Reshaping a minibinder against a PemK/MazF family toxin

A phenylalanine set in a lysine-rich loop was the landmark of this site, which also took in nearby strands, loops and helices. The target was a PemK/MazF family toxin from a type II toxin-antitoxin system of Enterococcaceae. The binder had 64 residues, with two helices joined by a very acidic stretch.

Target sequence: MSTNKERTGRIIIKVEKNHKGRFLKQFDIIFVDFGTGQGHEKQGKRPCIVLSNNIMNRSSSNIVVAPLTKYSNKIDKSGKAKILNTHVILSKKFYKQLPYTSIVQVEDIRSISKDRVVEWIGDLSGRDQELIHGAERFVLGL

Starting binder: MSERQFSEFFRFNMAQIDYILAALANDDDDDDDDDDDEDDADLLRLLLSLLENMLEEFNRYFRQ

The predicted pose of the binder on its target:
């Protein structure tokens, strides 16, 4: 299937719809639909980072991801940010496809079905990959 | 916190500070009206939080 669509410079979308056979790679930024069959609250598309390695990404029906959240969810009522050692900051200045400056919550690692992946929106730069590695080591005591 | 954990905490936070400083220095595309002025204020808030975390852990670790 397809093909590449267009790279409008940023992204996105050239998801080529092998549908769920698309080529997910470690450190991709993807939108994931968390609307479970139960309709629990936290539904809707949320950006996530793929953390699983590419052998698993190719061979398993599941992938491991860390979700992103809006930076303001980590700012308290006094306007002070509360950042954990497990959080990695992704600036909208470097990731124009993100709707806002985001925090990757590496401590909230989840295994999800590839069927929940809605679209690819970019991938992490090498600097951000190193930050994710640091957060993973801290979260997992490695 | 162990010595190893402290070293990794410090290294990780230094890397994030460096990242934020790089993002703050990147204003070359601002007149493209991506309206990143709010983003700079957010970056400064995050930077302050990282610095405060490092100071707190430094004081806690080196209380002598």
């Amino acid at each position: 299937m397809s093909t590449n669509k267009e790279r409008t410079g940023r992204i996105i979308i050239k998801v080529e719809k092998n549908h769920k056979g698309r080529f997910l790679k470690q450190f991709d930024i993807i939108f994931v639909d968390f609307g479970t069959g139960q309709g629990h609250e936290k539904q809707g598309k949320r950006p996530c980072i793929v953390l699983s390695n590419n052998i698993m990404n190719r061979s398993s029906s599941n992938i491991v991801v860390a979700p992103l959240t809006k930076y303001s969810n980590k700012i308290d009522k006094s306007g002070k940010a509360k950042i954990l050692n497990t959080h990695v900051i992704l600036s909208k200045k470097f990731y124009k496809q993100l709707p806002y400056t985001s925090i990757v919550q590496v401590e909230d690692i989840r295994s999800i079905s590839k069927d929940r992946v809605v679209e690819w929106i970019g991938d992490l730069s090498g600097r951000d990959q190193e930050l994710i590695h640091g957060a993973e080591r801290f979260v997992l005591g490695l | 916190m162990s010595e190893r954990q402290f070293s990794e905490f410090f290294r990780f936070n230094m890397a994030q500070i460096d990242y934020i400083l790089a993002a703050l220095a990147n204003d070359d595309d601002d007149d493209d009206d991506d309206d990143d002025d709010e983003d700079d204020a957010d970056l400064l808030r995050l930077l302050l939080s990282l610095l405060e975390n490092m100071l707190e852990e430094f004081n806690r670790y080196f209380r002598q």

All structures and outcomes were computed predictions, and none was measured. Each mutant was compared with the baseline, meaning the best design up to that point. Below, residues numbered up to 64 are the binder's, and higher numbers are the target's.

1. Per the model, Tyr19→Arg with Asn53→Leu probably raised affinity by a large margin. On the first helix, Tyr19 had lain against the target's Ile89, Ser91, Phe94, Arg127, Asp128 and Leu131, with a hydrogen bond to the Ser91 backbone. Arginine kept the Phe94 contact, hydrogen-bonded to Ser125 and formed a salt bridge with Asp128, though it came close to the positive Arg127. On the second helix, Leu53 gave up the asparagine's bond to the Ile83 backbone and only grazed that residue. Elsewhere, the binder's Phe12 reached Phe138. The new charge pair was a plausible source of the gain, but the two changes were not separated. Both went into the baseline.

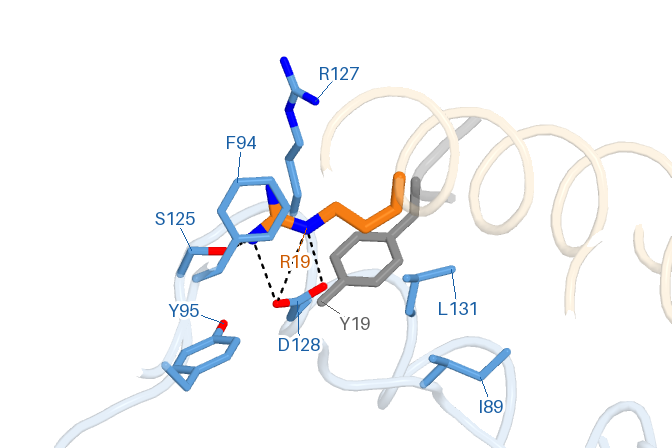
Tyr19→Arg, with the old side chain in gray, the new one in orange, and target residues including Phe94, Ser125, Arg127 and Asp128 in blue. The close-ups each come from a single predicted structure, whose polar contacts are dashed; the discussion ignores those that don't recur across predictions.

2. In the computational screen, the combination of Ile20→Leu, Asp39→Glu and Arg45→Ile was predicted to strengthen binding. Leu20 settled against the target's Ile89, which the isoleucine had hardly reached. Glu39 kept the aspartate's hydrogen bonds to Ser91 and Thr101, and now bonded to the Lys92 backbone and leaned on Lys93. Position 45 stayed marginal, brushing Tyr71 before and Ile75 and Gly79 after. A better hydrophobic fit at 20 or a longer reach at 39 could have accounted for the gain. All three changes were carried forward.

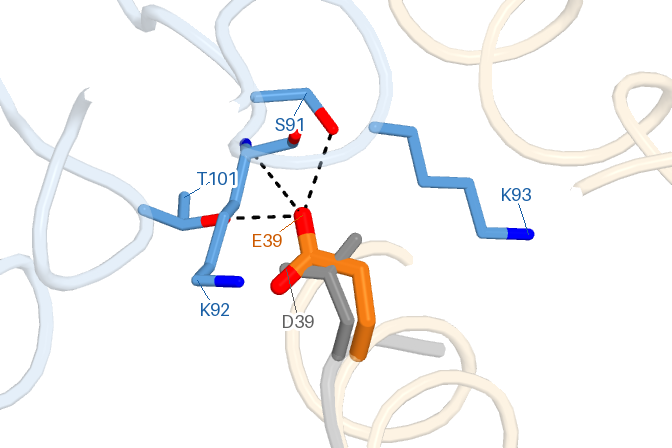
Asp39→Glu beside the target's Ser91, Lys92, Lys93 and Thr101.

3. As for the mutant with Arg19→Val, Glu39→Ser and Asp42→Tyr, it was modelled to bind the target worse. Valine retained only the contact with Arg127, losing Phe94, Ser125, Asp128 and Leu131. Ser39 lost the glutamate's hydrogen bonds and scarcely met Lys93. Tyr42 stayed against Tyr71 without the aspartate's hydrogen bond, and took over the bonds to Ser91 and Thr101. Shortening two well-connected side chains probably cost more than the tyrosine could return, though its own effect was unresolved. The baseline stood.

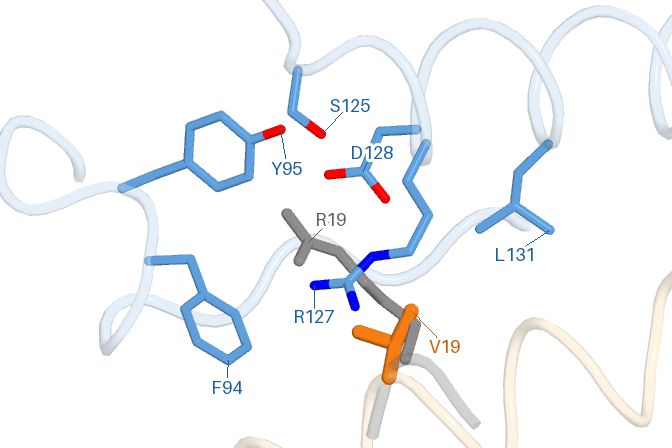
Arg19→Val among target residues including Phe94, Ser125, Arg127 and Asp128.

4. The changes Glu8→Ile, Asp29→Glu and Leu53→Tyr were made together, and the predicted outcome was essentially no change in binding. Ile8 rested on the target's Phe138, which the glutamate had only skimmed. Tyr53 lay against Asn85 and hydrogen-bonded to it, where leucine had made little contact. Position 29, in the binder's loop, had no lasting partner with either acid. The added contacts brought no evident net benefit, and the changes were not kept.

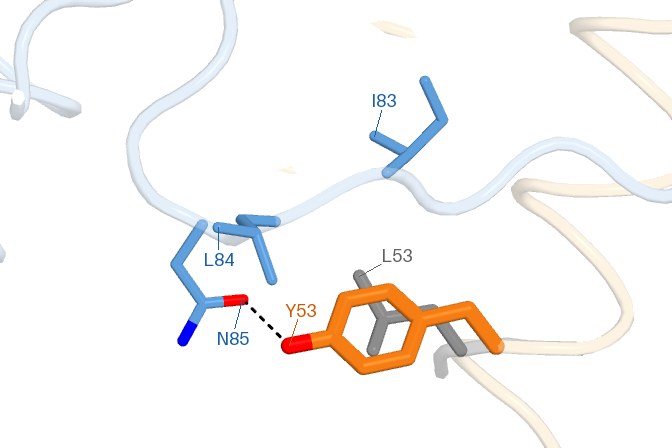
Leu53→Tyr next to the target's Ile83, Leu84 and Asn85.

5. According to the model, Arg11→Phe, Phe12→Leu and Arg19→Trp together probably lowered affinity sharply. In the baseline, Arg11 sat near the like-charged Arg137, while Phe12 nestled among Asn85, Val88, Leu131, Gly134, Ala135 and Phe138, and Arg19 paired with Asp128. The mutant could not be placed reliably on the target, so there were no new contacts to interpret. Two heavily engaged side chains had gone at once, and this result alone could not apportion the blame. The baseline was retained.

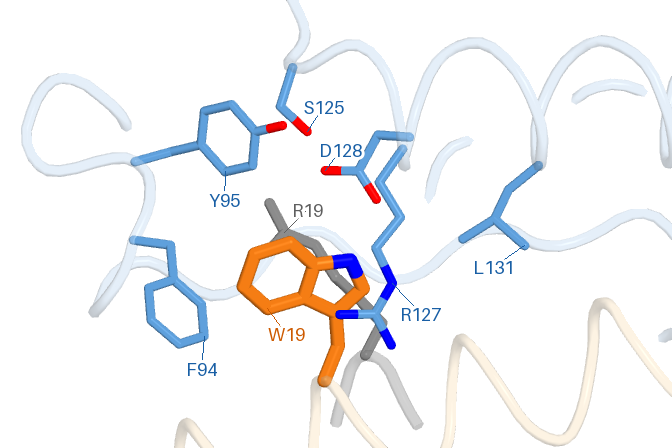
Arg19→Trp with target residues including Phe94, Arg127, Asp128 and Leu131.

6. In the screen, Asn26→Tyr was predicted to weaken binding. This loop residue had hydrogen-bonded through its own backbone to the target's Lys93. Tyrosine lay against Lys93 and Phe94, but the bond was gone. Asparagine readily adopts backbone angles that are awkward for most residues, so the ring may have unsettled the loop's shape. The change was dropped.

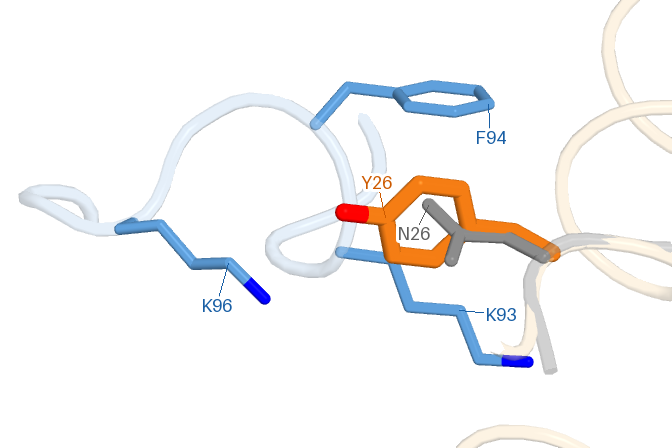
Asn26→Tyr near the target's Lys93, Phe94 and Lys96.

7. For the Arg19→Gly mutant, the prediction was poorer binding. With the side chain removed, the Asp128 salt bridge, the Ser125 hydrogen bond and the Leu131 contact disappeared, leaving only glancing contact with Phe94 and Arg127. The binder's Ala22 came against Phe94, evidently without making up the loss. As a single change, this was direct evidence that the arginine mattered in the model, probably through both its charged tip and its long aliphatic stem. Arg19 stayed.

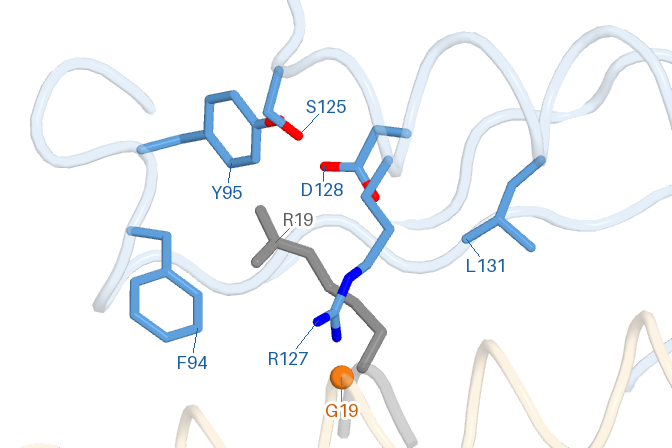
Arg19→Gly facing target residues including Phe94, Ser125, Arg127 and Asp128.

8. With Asp40→Asn made in the binder, the computed outcome was about the same binding. The aspartate, on the second helix, had formed a salt bridge with the target's Lys93, and the similarly shaped amide hydrogen-bonded to the same lysine. The binder's Ser49 also picked up a bond to the Ala81 backbone. A neutral polar partner seemed sufficient at 40, perhaps because so many other acids lay nearby. The baseline kept Asp40.

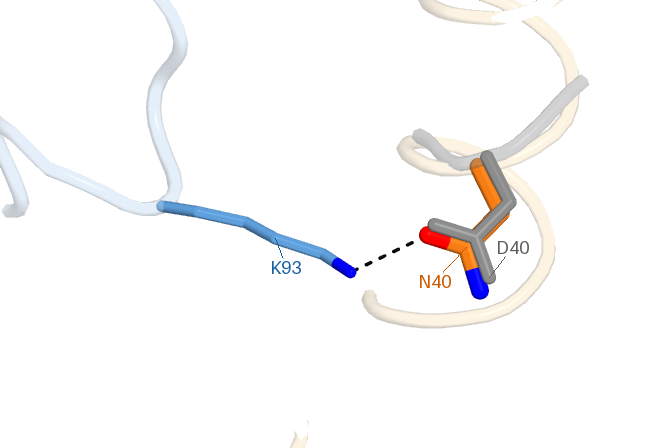
Asp40→Asn beside the target's Lys93.

9. Per the model, Phe12→His with Ala15→Gly probably reduced affinity. Histidine held on to the target's Leu131 and Phe138 and added a hydrogen bond to the His87 backbone, but lost Asn85, Val88, Gly134 and Ala135. Position 15 merely brushed Leu131 in either form, and the binder's Arg19 slipped off that leucine. A smaller, polar ring likely suited this largely hydrophobic patch less well, although glycine could also have loosened the first helix. Neither change was adopted.

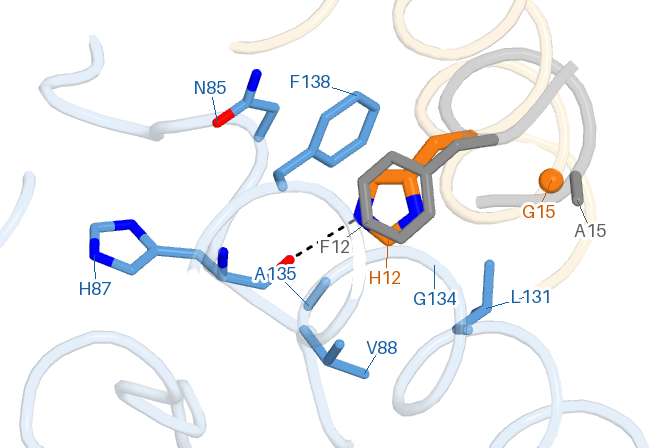
Phe12→His and Ala15→Gly with target residues including His87, Val88, Leu131 and Phe138.

10. In the screen, Phe9→Trp with Phe12→His was predicted to weaken binding. Trp9 preserved the phenylalanine's contacts with the target's Asn85 and Phe138 and added a hydrogen bond to Asn85. His12 touched Leu131, Gly134 and Phe138 but again missed Asn85, Val88 and Ala135, and the binder's Leu50 came away from Ile83. The histidine, shared with the previous mutant, was the likelier cause. The baseline was unchanged.

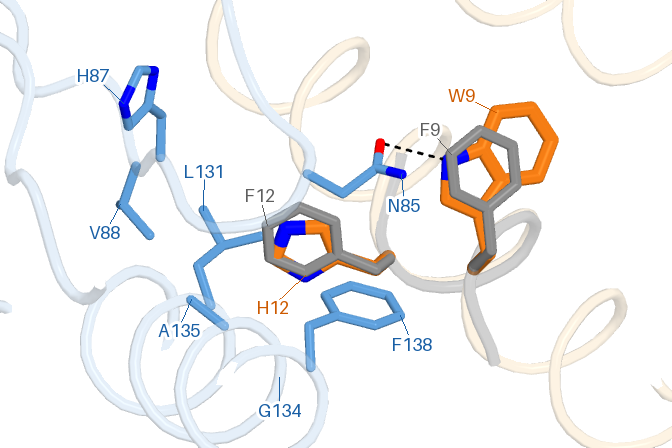
Phe12→His and Phe9→Trp with target residues including Asn85, Leu131, Gly134 and Phe138.

11. As for Ser49→Gly, that mutant was expected to bind about as well as the baseline. Serine had rested on the target's Ala81, which glycine hardly reached, while the binder's Ile45 now met Ile75. Either the serine contact was worth little or the new one offset it. Ser49 was kept.

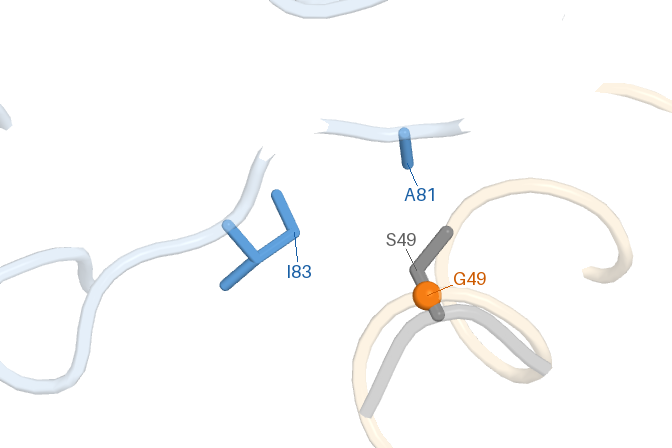
Ser49→Gly opposite the target's Ala81 and Ile83.

12. Phe12→His was made on its own, and the predicted outcome was a decline in binding. Histidine remained against Leu131, Gly134 and Phe138 and lost Asn85, Val88 and Ala135. An added contact between the binder's Ile45 and Ile75 did not rescue it. This isolated the change common to mutants 9 and 10, and supported the idea that the patch favored phenylalanine's larger, nonpolar face. Phe12 remained in the baseline.

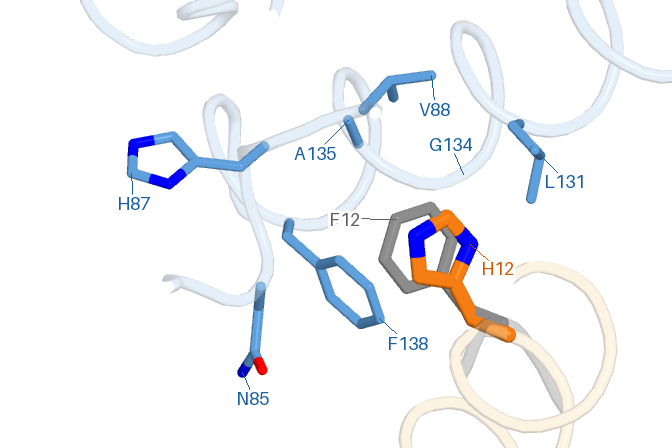
Phe12→His among target residues including Val88, Leu131, Ala135 and Phe138.

13. By the model's estimate, Arg19→Trp alone probably lowered affinity by a large margin. Where arginine had engaged Phe94, Ser125 and Asp128, there was now no trustworthy bound arrangement at all, so this change was enough to reproduce the collapse of mutant 5. Losing the salt bridge could not be the whole story, since glycine had cost less. Nor could aromaticity, since the starting tyrosine had been accommodated. The broad, rigid indole may simply not have fitted between the target's Phe94 loop and the neighboring helix. The baseline stood.

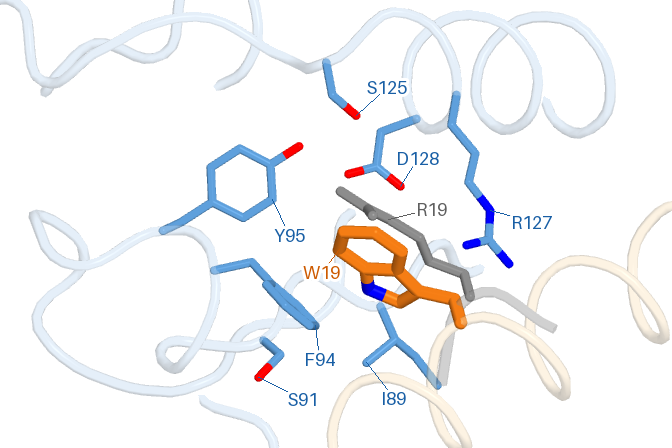
Arg19→Trp with target residues including Ile89, Ser91, Phe94 and Asp128.

14. In the screen, Asp18→Tyr with Asp42→Met was predicted to leave binding roughly unchanged. Tyr18 gave up a salt bridge to the target's Arg127 and found no stable partner. Met42 lost the aspartate's hydrogen bond to Tyr71 but lay against both Tyr71 and Thr101. A loss at 18 might have cancelled a gain at 42, or both changes might have been neutral. Neither was carried forward.

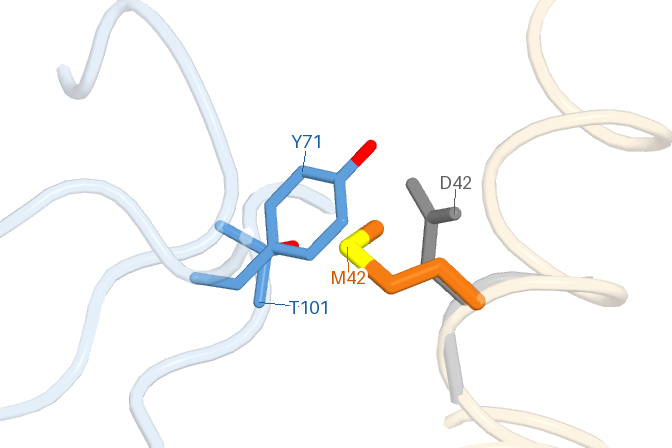
Asp42→Met beside the target's Tyr71 and Thr101.

15. For the Gln5→Met mutant, modelled binding was about the same. Near the start of the first helix, glutamine and methionine alike only skimmed the target's Phe138. The position seemed too peripheral for its polarity to matter, and Gln5 stayed.

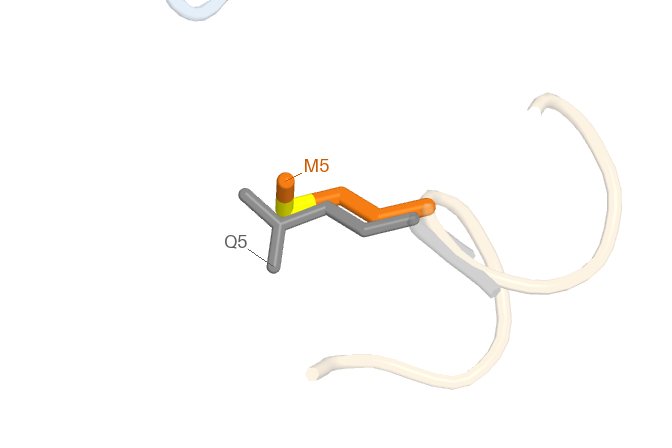
Gln5→Met, with no target residue close enough to be drawn.

16. The change Asp42→Ile was made, and the predicted outcome was an improvement in binding. Aspartate had touched the target's Tyr71 and hydrogen-bonded to it, whereas isoleucine sat against both Tyr71 and Thr101 without that bond. The bond from the binder's Ser49 to the Ala81 backbone also appeared, but it had done so in neutral mutants too. A nonpolar side chain probably suited the aromatic ring and threonine methyl better than a carboxylate, which is costly to strip of water. Tyrosine and methionine had reached the same pair, but alongside other changes that could have hidden a benefit. Ile42 was kept.

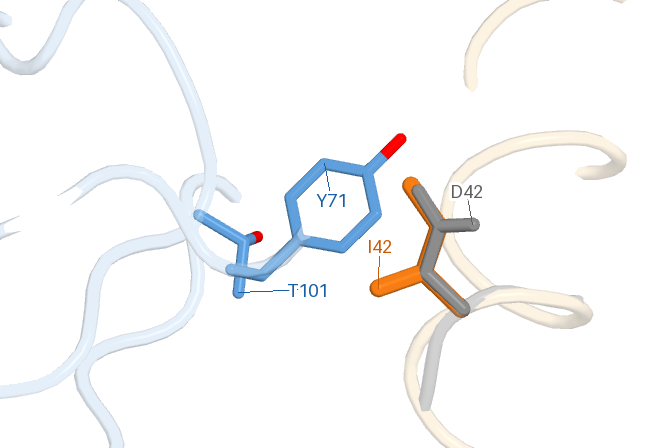
Asp42→Ile beside the target's Tyr71 and Thr101.

Mutant 16 was the best design overall, carrying Tyr19→Arg, Ile20→Leu, Asp39→Glu, Asp42→Ile, Arg45→Ile and Asn53→Leu. It was predicted to bind far better than the starting binder, and its interface was modelled with confidence.

Final binder: MSERQFSEFFRFNMAQIDRLLAALANDDDDDDDDDDDEEDAILLILLLSLLELMLEEFNRYFRQ

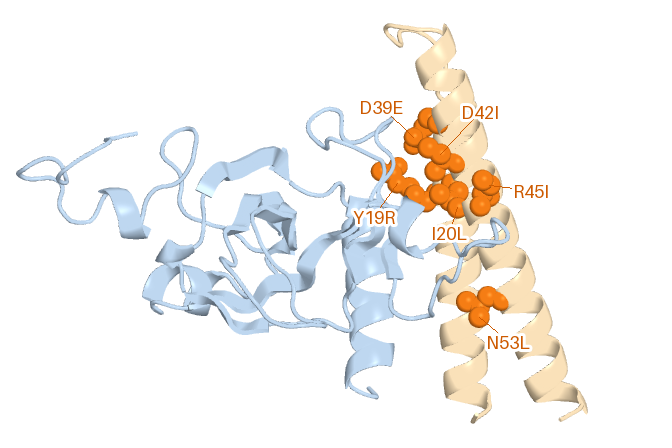
The whole final complex, with the target in pale blue, the binder in pale orange and the side chains that differ from the start as orange spheres.

On the binder's first helix, the predictions favored two anchors: phenylalanine at 12, covering the target's hydrophobic patch around Val88, Leu131, Ala135 and Phe138, and arginine at 19, reaching along Phe94 to Ser125 and Asp128. Between them, Gln16 bonded to the backbone of His87 and Ile89, though it was never varied. On the second helix they favored nonpolar isoleucine over aspartate at 42, against Tyr71 and Thr101. Leucine at 20, on Ile89, and glutamate at 39, bonding to Ser91, Lys92 and Thr101, also belonged to the favored design, but their support came only from combined changes.

The predictions argued against tryptophan at 19 above all, and also against a very short side chain there, histidine at 12 and tyrosine at 26. The changes tried at 5, 40 and 49 made little difference. Overall, the model favored nonpolar side chains on the target's nonpolar patches and a long, positive one opposite Asp128, while extra contacts at the margins did not reliably help.